The nanobody covered a patch of stAR-related lipid transfer protein 6-like, from Enteropneusta, where neighbouring strands met loops and helix ends. The surface was largely polar, mixing acidic and basic side chains with a few hydrophobic ones. All structures and binding effects described here were computed, and none were measured.

Target sequence: MADYKAIAGETIRIVLNYVDDDEWTVHKTTKEGKVSYKKSREWDGYVYRIDTTMDCSPRTAQEIVFNKDKHLKWNKNQKEITILKTIEEGCEVRHSSSPSAMMGLISPRDFCNIFGTASFPEKDLIIVYYQTVQYETCPPRDKYVRAINYPSGTVIFPIEGEPDKCKAVVITQFDAKLRPKSLAEKFYPSVLLEYGMAMRKGAVTCA

Starting nanobody: DVQLQASGGGSVQAGGSLRLSCVASQNIFKAISMGWYRQVPGSQRERVALIRTKATKIAGSVEGRFTISRDNAKNSIYLQMNNLKPEDSAVYYCRARLINDYWGQGTQVTVSS

This is the structural model for those sequences.
């Protein structure tokens, strides 16, 4: 069995470093959110950043992002989530699938991820993190294109004096196996902006 | 209107100390990440220090000499600069990151040999 606790720790470290990085290229800014990107340090592609605020407590934000049933209510990019193993409370191995996209031109993708959450009171943040792992009962399947999530997560910060609001920074990097990469990369910022807005809406509708 | 106001710059001899202050408007002080940056003419702006509500990061070039701190009651962050060197001479800017980035006006630090 792989050392999932070590993988979780490394995932958290990588994500928190990106949260503090400078030199992001801004794609779009709205009143509700910002999507930006830069070259990834983990793979030959981009890492994306979504900055937004949520009209819910930090713990509610954690729950709607981490809980598989709540997550499926707001995230249109996920069709099914199956928990394959609970490593410990708040840390799971999950299989997830996406629907087909672009009127069937893009076949469904699946992921096999460690998916967890942790609170760091000394850093005043909560994280929901994930990264693709190999898992014995989750081999690639003919039904799906097996995609990869490189170290990713949603980092949630309390806002002083506003217990019913929080700030969220999403760090996401993935290879959806779409080619050519340059064409696929033109669509990702729009998809991610919609993801951020759906997450904001989920803070109210799925809590 | 000014949303971030930096002050405390000046001229000092090498080995001396300065303390920079950045006062934020209340709505900007809610920013989770604030920091200090510096720029010399003809160069890119570089990050010197970063502070979240409880966590800090200091650039390697000034580690052990500079510290960053936060005073929530005064809506302020500070950069304590000790053992200053001529290469620390620059315009220093404070920054707050919310959804958008906000920059203060610069304050000049000049360290003479």
């Amino acid at each position: 069995m792989a050392d999932y606790k070590a993988i979780a720790g490394e995932t958290i470290r990588i994500v928190l470093n990106y949260v503090d990085d400078d030199e992001w290229t801004v794609h779009k800014t709205t009143k509700e959110g910002k999507v930006s990107y830069k070259k990834s340090r983990e793979w030959d592609g981009y890492v994306y950043r979504i900055d937004t605020t949520m009209d819910c407590s930090p713990r509610t934000a954690q729950e709607i992002v981490f809980n598989k049933d709540k997550h499926l209510k707001w995230n249109k990019n996920q069709k099914e989530i199956t928990i394959l193993k609970t490593i410990e409370e708040g840390c799971e191995v999950r299989h997830s699938s996406s629907p087909s996209a672009m009127m069937g031109l893009i076949s469904p993708r699946d992921f096999c991820n460690i998916f967890g959450t942790a609170s760091f009171p000394e850093k005043d943040l909560i994280i929901v993190y994930y990264q693709t792992v190999q898992y014995e009962t989750c081999p690639p399947r003919d039904k799906y294109v097996r995609a990869i999530n490189y170290p990713s997560g949603t980092v949630i910060f309390p806002i002083e004096g506003e217990p019913d609001k929080c700030k969220a920074v999403v760090i996401t990097q993935f290879d959806a196996k779409l080619r050519p990469k340059s064409l696929a990369e033109k669509f990702y910022p729009s998809v991610l902006l919609e993801y951020g807005m759906a997450m904001r809406k989920g803070a109210v509708t799925c809590a | 209107d000014v949303q971030l106001q930096a002050s405390g710059g000046g001229s000092v001899q090498a080995g001396g100390s300065l303390r920079l202050s950045c006062v934020a408007s209340q709505n900007i002080f809610k920013a989770i990440s604030m920091g200090w940056y510096r720029q010399v003419p003809g160069s890119q702006r570089e990050r010197v220090a970063l502070i979240r509500t409880k966590a800090t990061k200091i650039a390697g070039s000034v580690e052990g000499r500079f510290t960053i701190s936060r005073d929530n009651a005064k809506n302020s962050i500070y950069l304590q600069m000790n053992n200053l060197k001529p290469e620390d001479s620059a315009v220093y800017y404070c920054r707050a990151r919310l959804i958008n980035d906000y920059w203060g006006q610069g304050t000049q630090v000049t360290v003479s040999s």

Numbering runs sequentially along each chain, without an antibody scheme. Each variant was built on the reference, the best design up to that point.

## Variant 1: K54->Q

Between the reference and the K54->Q variant, the better predicted binder was the reference. In CDR2, K54 had hydrogen-bonded to the backbone of target P121 and lain against E122 and D124. Glutamine removed a positive charge beside those acids, perhaps explaining why the variant could not be placed reliably.

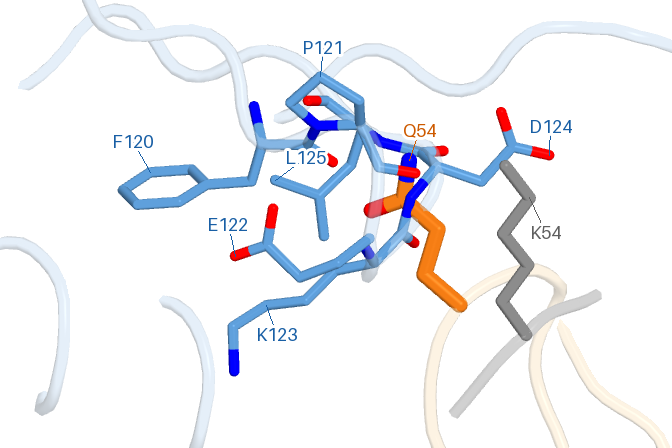
K54->Q overlaid on the reference pose near target P121, E122 and D124, with the old side chain gray, the new one orange and the target blue. The close-ups each come from a single predicted structure, whose polar contacts are dashed; the text follows the consensus of the predictions, so the two can differ.

## Variant 2: N100->S and D101->L

The modelling suggested that N100->S with D101->L loosened binding. Both CDR3 residues had only grazed target K34, with N100 also brushing T29. Such faint contacts hardly explained the uncertain pose that resulted, though losing an acid near a lysine may have contributed.

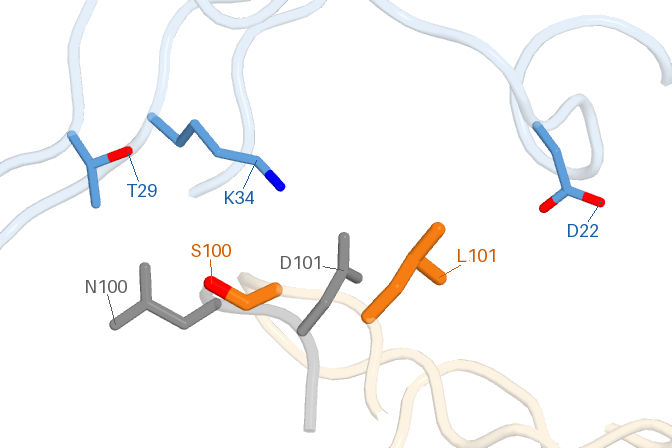
N100->S and D101->L near target T29 and K34.

## Variant 3: L50->Y and R95->Y

The variant with L50->Y and R95->Y was one to drop, predicted to bind worse. L50 in CDR2 had rested on target D20, and R95 in CDR3 had formed a salt bridge with D22. No clear binding mode remained. Added bulk at 50 or lost charge at 95 could each have been responsible.

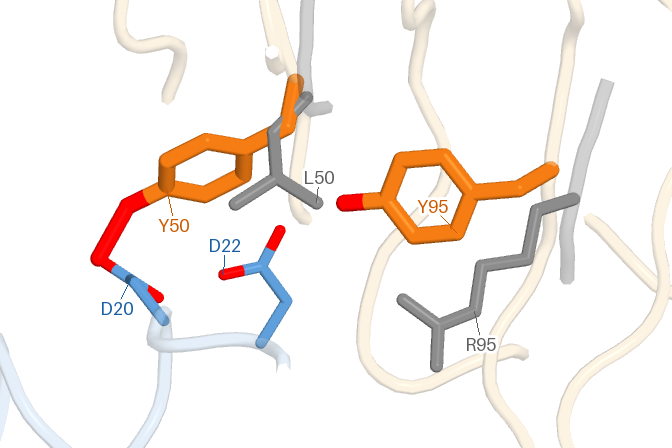
L50->Y and R95->Y beside target D20 and D22.

## Variant 4: R52->K and L98->V

R52->K with L98->V appeared to impair binding in the model. R52 in CDR2 had made a salt bridge to target D20, while L98 in CDR3 had only skimmed D51 and K167. Lysine kept the charge but lacked arginine's reach and forked hydrogen-bonding group. That might account for the poorly defined complex, although the valine could not be excluded.

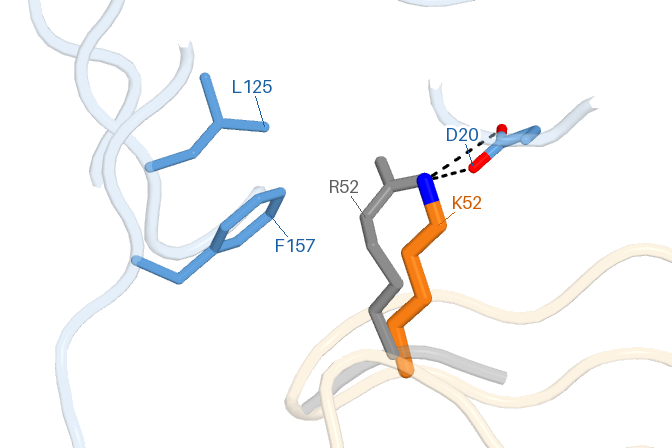
R52->K near target D20, L125 and F157.

## Variant 5: K57->H

With K57->H in place, predicted binding was weaker than for the reference. This CDR2 lysine had hydrogen-bonded to target N17 and lain along D20, forming a salt bridge with it. The variant had no dependable pose, and the result did not distinguish losing the lysine from accommodating a ring.

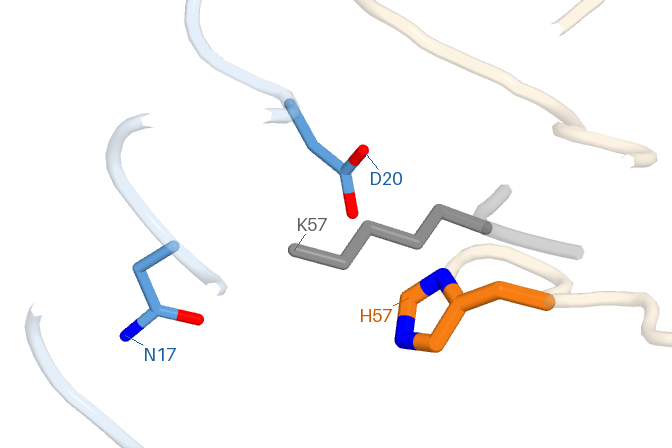
K57->H beside target N17 and D20.

## Variant 6: I99->G and D101->E

Set against the variant carrying I99->G and D101->E, the reference was the better computed binder. I99 in CDR3 had covered target E32 and G33, its backbone hydrogen-bonding to K34, which D101 only brushed. Glycine removed the packing side chain and probably loosened the loop, a plausible but unisolated reason for the ambiguous placement.

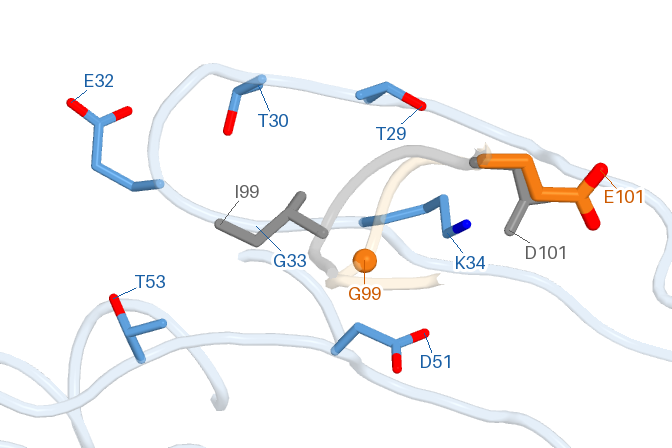
I99->G and D101->E overlaid on the reference pose near target E32, G33 and K34.

## Variant 7: K30->W

The calculation suggested that K30->W weakened binding. K30 in CDR1 had formed a salt bridge with E162 in a target loop. Tryptophan offered bulk with no charge to answer that glutamate, which likely explained why no convincing complex emerged.

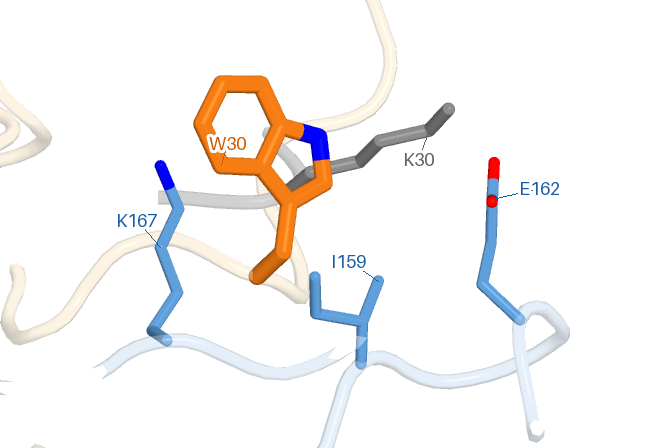
K30->W near target I159, E162 and K167.

## Variant 8: R97->H and L98->D

The variant with R97->H and L98->D was a keeper, predicted to bind far better. In CDR3, R97 had hydrogen-bonded to the backbone of target D21 and paired with D22, but had also put its positive charge near target K34 and R49. The mostly neutral H97 instead leaned on R49 and hydrogen-bonded to it.

Where L98 had made only glancing contact, D98 lay against target K167 in a salt bridge and made a backbone hydrogen bond to K34. Binder I99 also gained packing on target D51 and T52, and binder K54 on K123. CDR3 seemed better matched to this basic cluster, though the two mutations shared the credit. Both entered the reference.

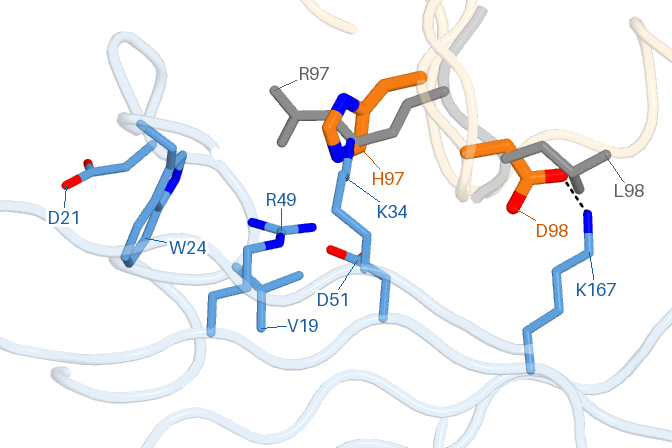
R97->H and L98->D among target D21, K34, R49 and K167.

## Variant 9: L50->A and R52->G

L50->A with R52->G appeared to impair modelled binding severely. Both CDR2 residues had held target D20, the leucine by packing and the arginine through a salt bridge. Truncating them probably left that aspartate poorly supported, and the nanobody's position became uncertain.

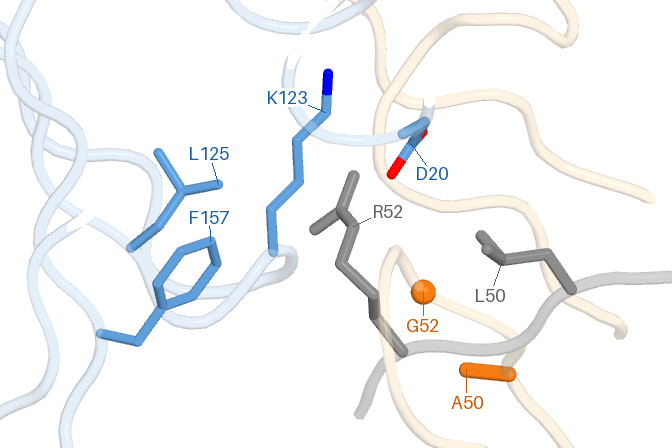
L50->A and R52->G near target D20, L125 and F157.

## Variant 10: K57->T and N100->P

With K57->T and N100->P in place, predicted binding was stronger than for the reference. T57 gave up the lysine's interactions with target N17 and D20 and made no lasting contact, while P100 grazed T29 just as the asparagine had. Binder H97 also lost its hydrogen bond to target R49, and D98 its packing on K167.

The contacts did not explain the gain, although proline might have stiffened CDR3. K57 was evidently dispensable in this setting, so the earlier histidine result may have reflected the ring or the different background. Both mutations were carried forward.

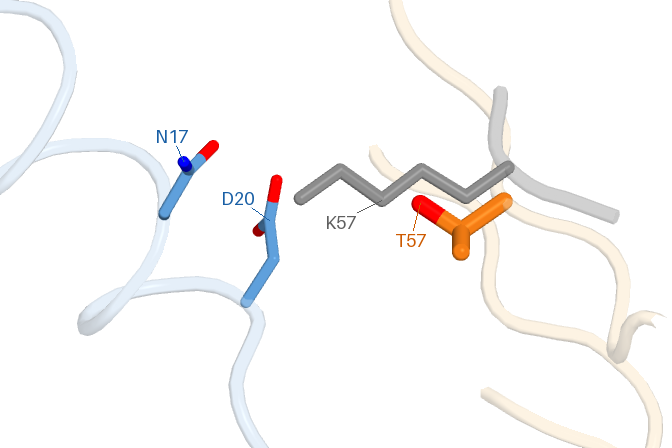
K57->T near target N17 and D20.

## Variant 11: L50->E and I99->V

Of the reference and the variant with L50->E and I99->V, the reference was by far the better predicted binder. Glutamate put a negative charge where leucine had rested on target D20. Valine trimmed the side chain that had fitted against target G33, K34, D51 and T52. Repulsion, poorer packing or both could have left the pose unresolved.

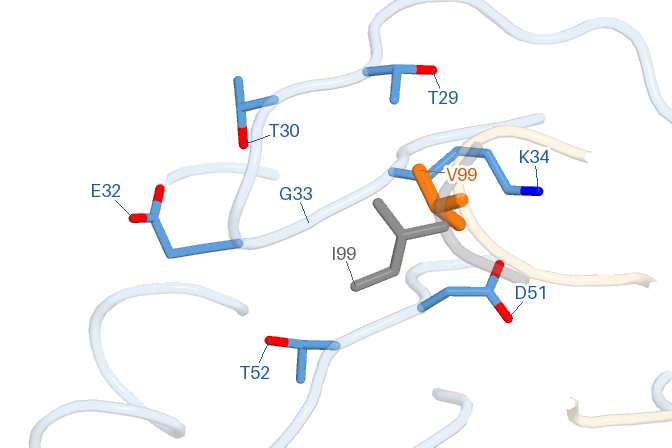
I99->V overlaid on the reference pose near target G33, K34, D51 and T52.

## Variant 12: L50->P and D98->I

The model suggested that L50->P with D98->I greatly loosened binding. Isoleucine could not replace the salt bridge from D98 to target K167, and proline may have distorted the binder strand that held L50 against target D20. No trustworthy arrangement was found, and neither mutation could be singled out.

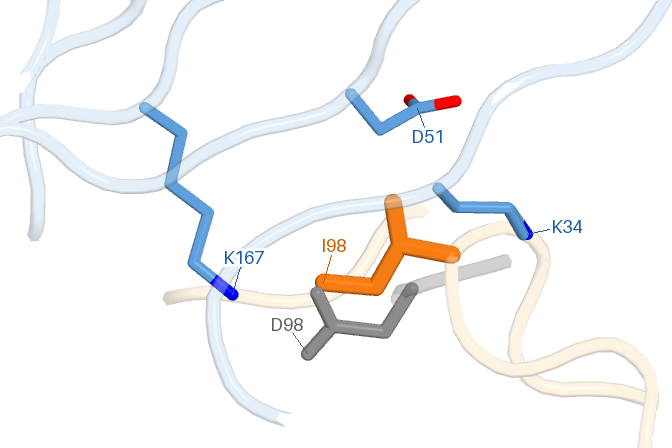
D98->I near target K34, D51 and K167.

## Variant 13: T53->H

The T53->H variant was worth keeping, with better predicted binding. T53 in CDR2 had by now only just reached target D124, whereas the larger histidine ring lay against both K123 and D124. Neighbouring binder K54 lost its hydrogen bond to the target P121 backbone and its packing on E122 and K123. The new packing apparently outweighed those losses, and H53 joined the reference.

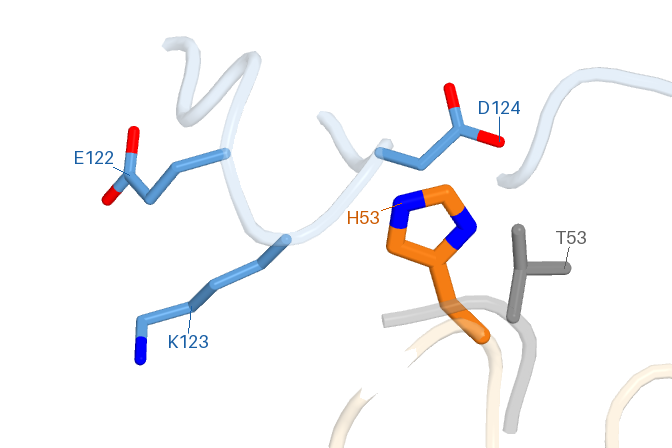
T53->H beside target E122, K123 and D124.

## Variant 14: R52->Y and D101->E

R52->Y with D101->E appeared to damage computed binding badly. In the reference, R52 paired with target D20 and lay on F157, while D101 now made a salt bridge to K34. Tyrosine lacked the charge for the former pairing, and the longer glutamate may have misaligned the latter. The variant's placement was too uncertain to tell.

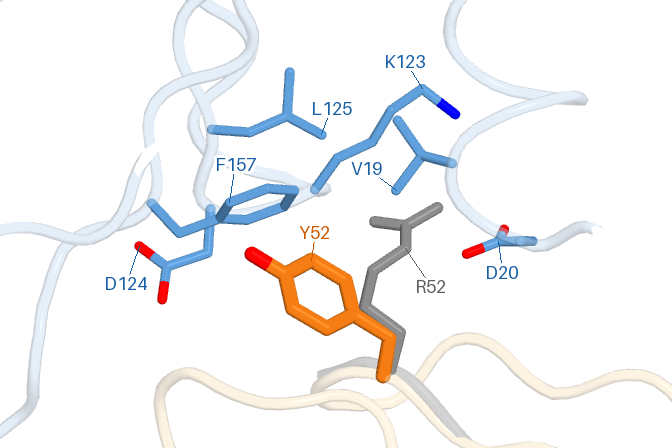
R52->Y overlaid on the reference pose near target D20, L125 and F157.

## Variant 15: I32->Y and D98->Y

With I32->Y and D98->Y in place, predicted binding was much weaker than for the reference. I32 in CDR1 had nestled against target F157 and K167, and D98 had neutralized that same lysine. The tyrosines removed the charge pairing and may have crowded this spot, leaving no well-defined complex.

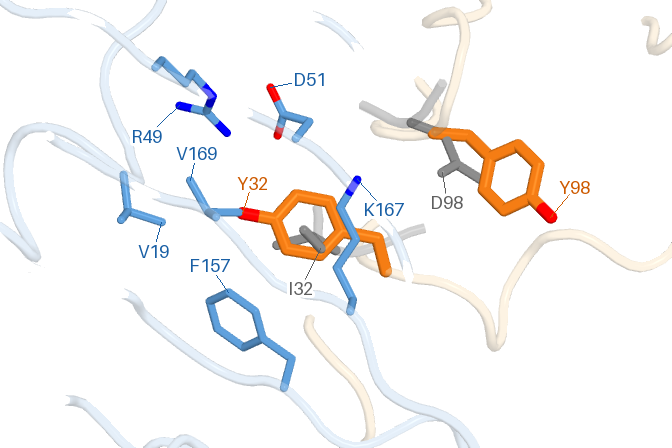
I32->Y and D98->Y near target D51, F157 and K167.

## The resulting design

The best design came from variant 13 and carried T53->H, K57->T, R97->H, L98->D and N100->P. It had a confidently modelled interface and was predicted to bind far better than the starting nanobody.

Final sequence: DVQLQASGGGSVQAGGSLRLSCVASQNIFKAISMGWYRQVPGSQRERVALIRHKATTIAGSVEGRFTISRDNAKNSIYLQMNNLKPEDSAVYYCRAHDIPDYWGQGTQVTVSS

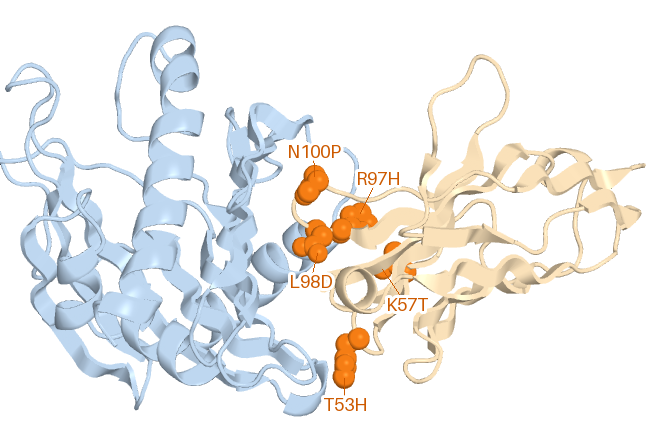
The final complex, with the target pale blue, the binder pale orange and the mutated side chains as orange spheres.

## What the target wanted

The predictions favored matching charge patch by patch. On the target's acidic side, binder R52 paired with D20, R95 with D22 and K30 with E162. Framework Y37 hydrogen-bonded to target D22 and R47 to the D20 backbone, though neither was varied. On the basic side, binder D98 paired with target K167 and D101 with K34, and the favored CDR3 had histidine rather than arginine at 97.

Between these charges, the models favored aliphatic side chains: binder I32 on target F157 and K167, L50 on D20, and I99 across E32 to K34, D51 and T52. Histidine at binder 53 added packing on target K123 and D124, the only gain traced to a single mutation. Threonine at 57 and proline at 100 were favored together, without appreciable contacts.

The predictions argued against tryptophan at binder 30 and, in the starting design, glutamine at 54 or histidine at 57. Every variant that replaced L50, R52, R95, I99 or D101, put tyrosine at 32, or made D98 hydrophobic also fared worse. Those mutations all came in pairs, so the case for preserving each position was suggestive rather than settled.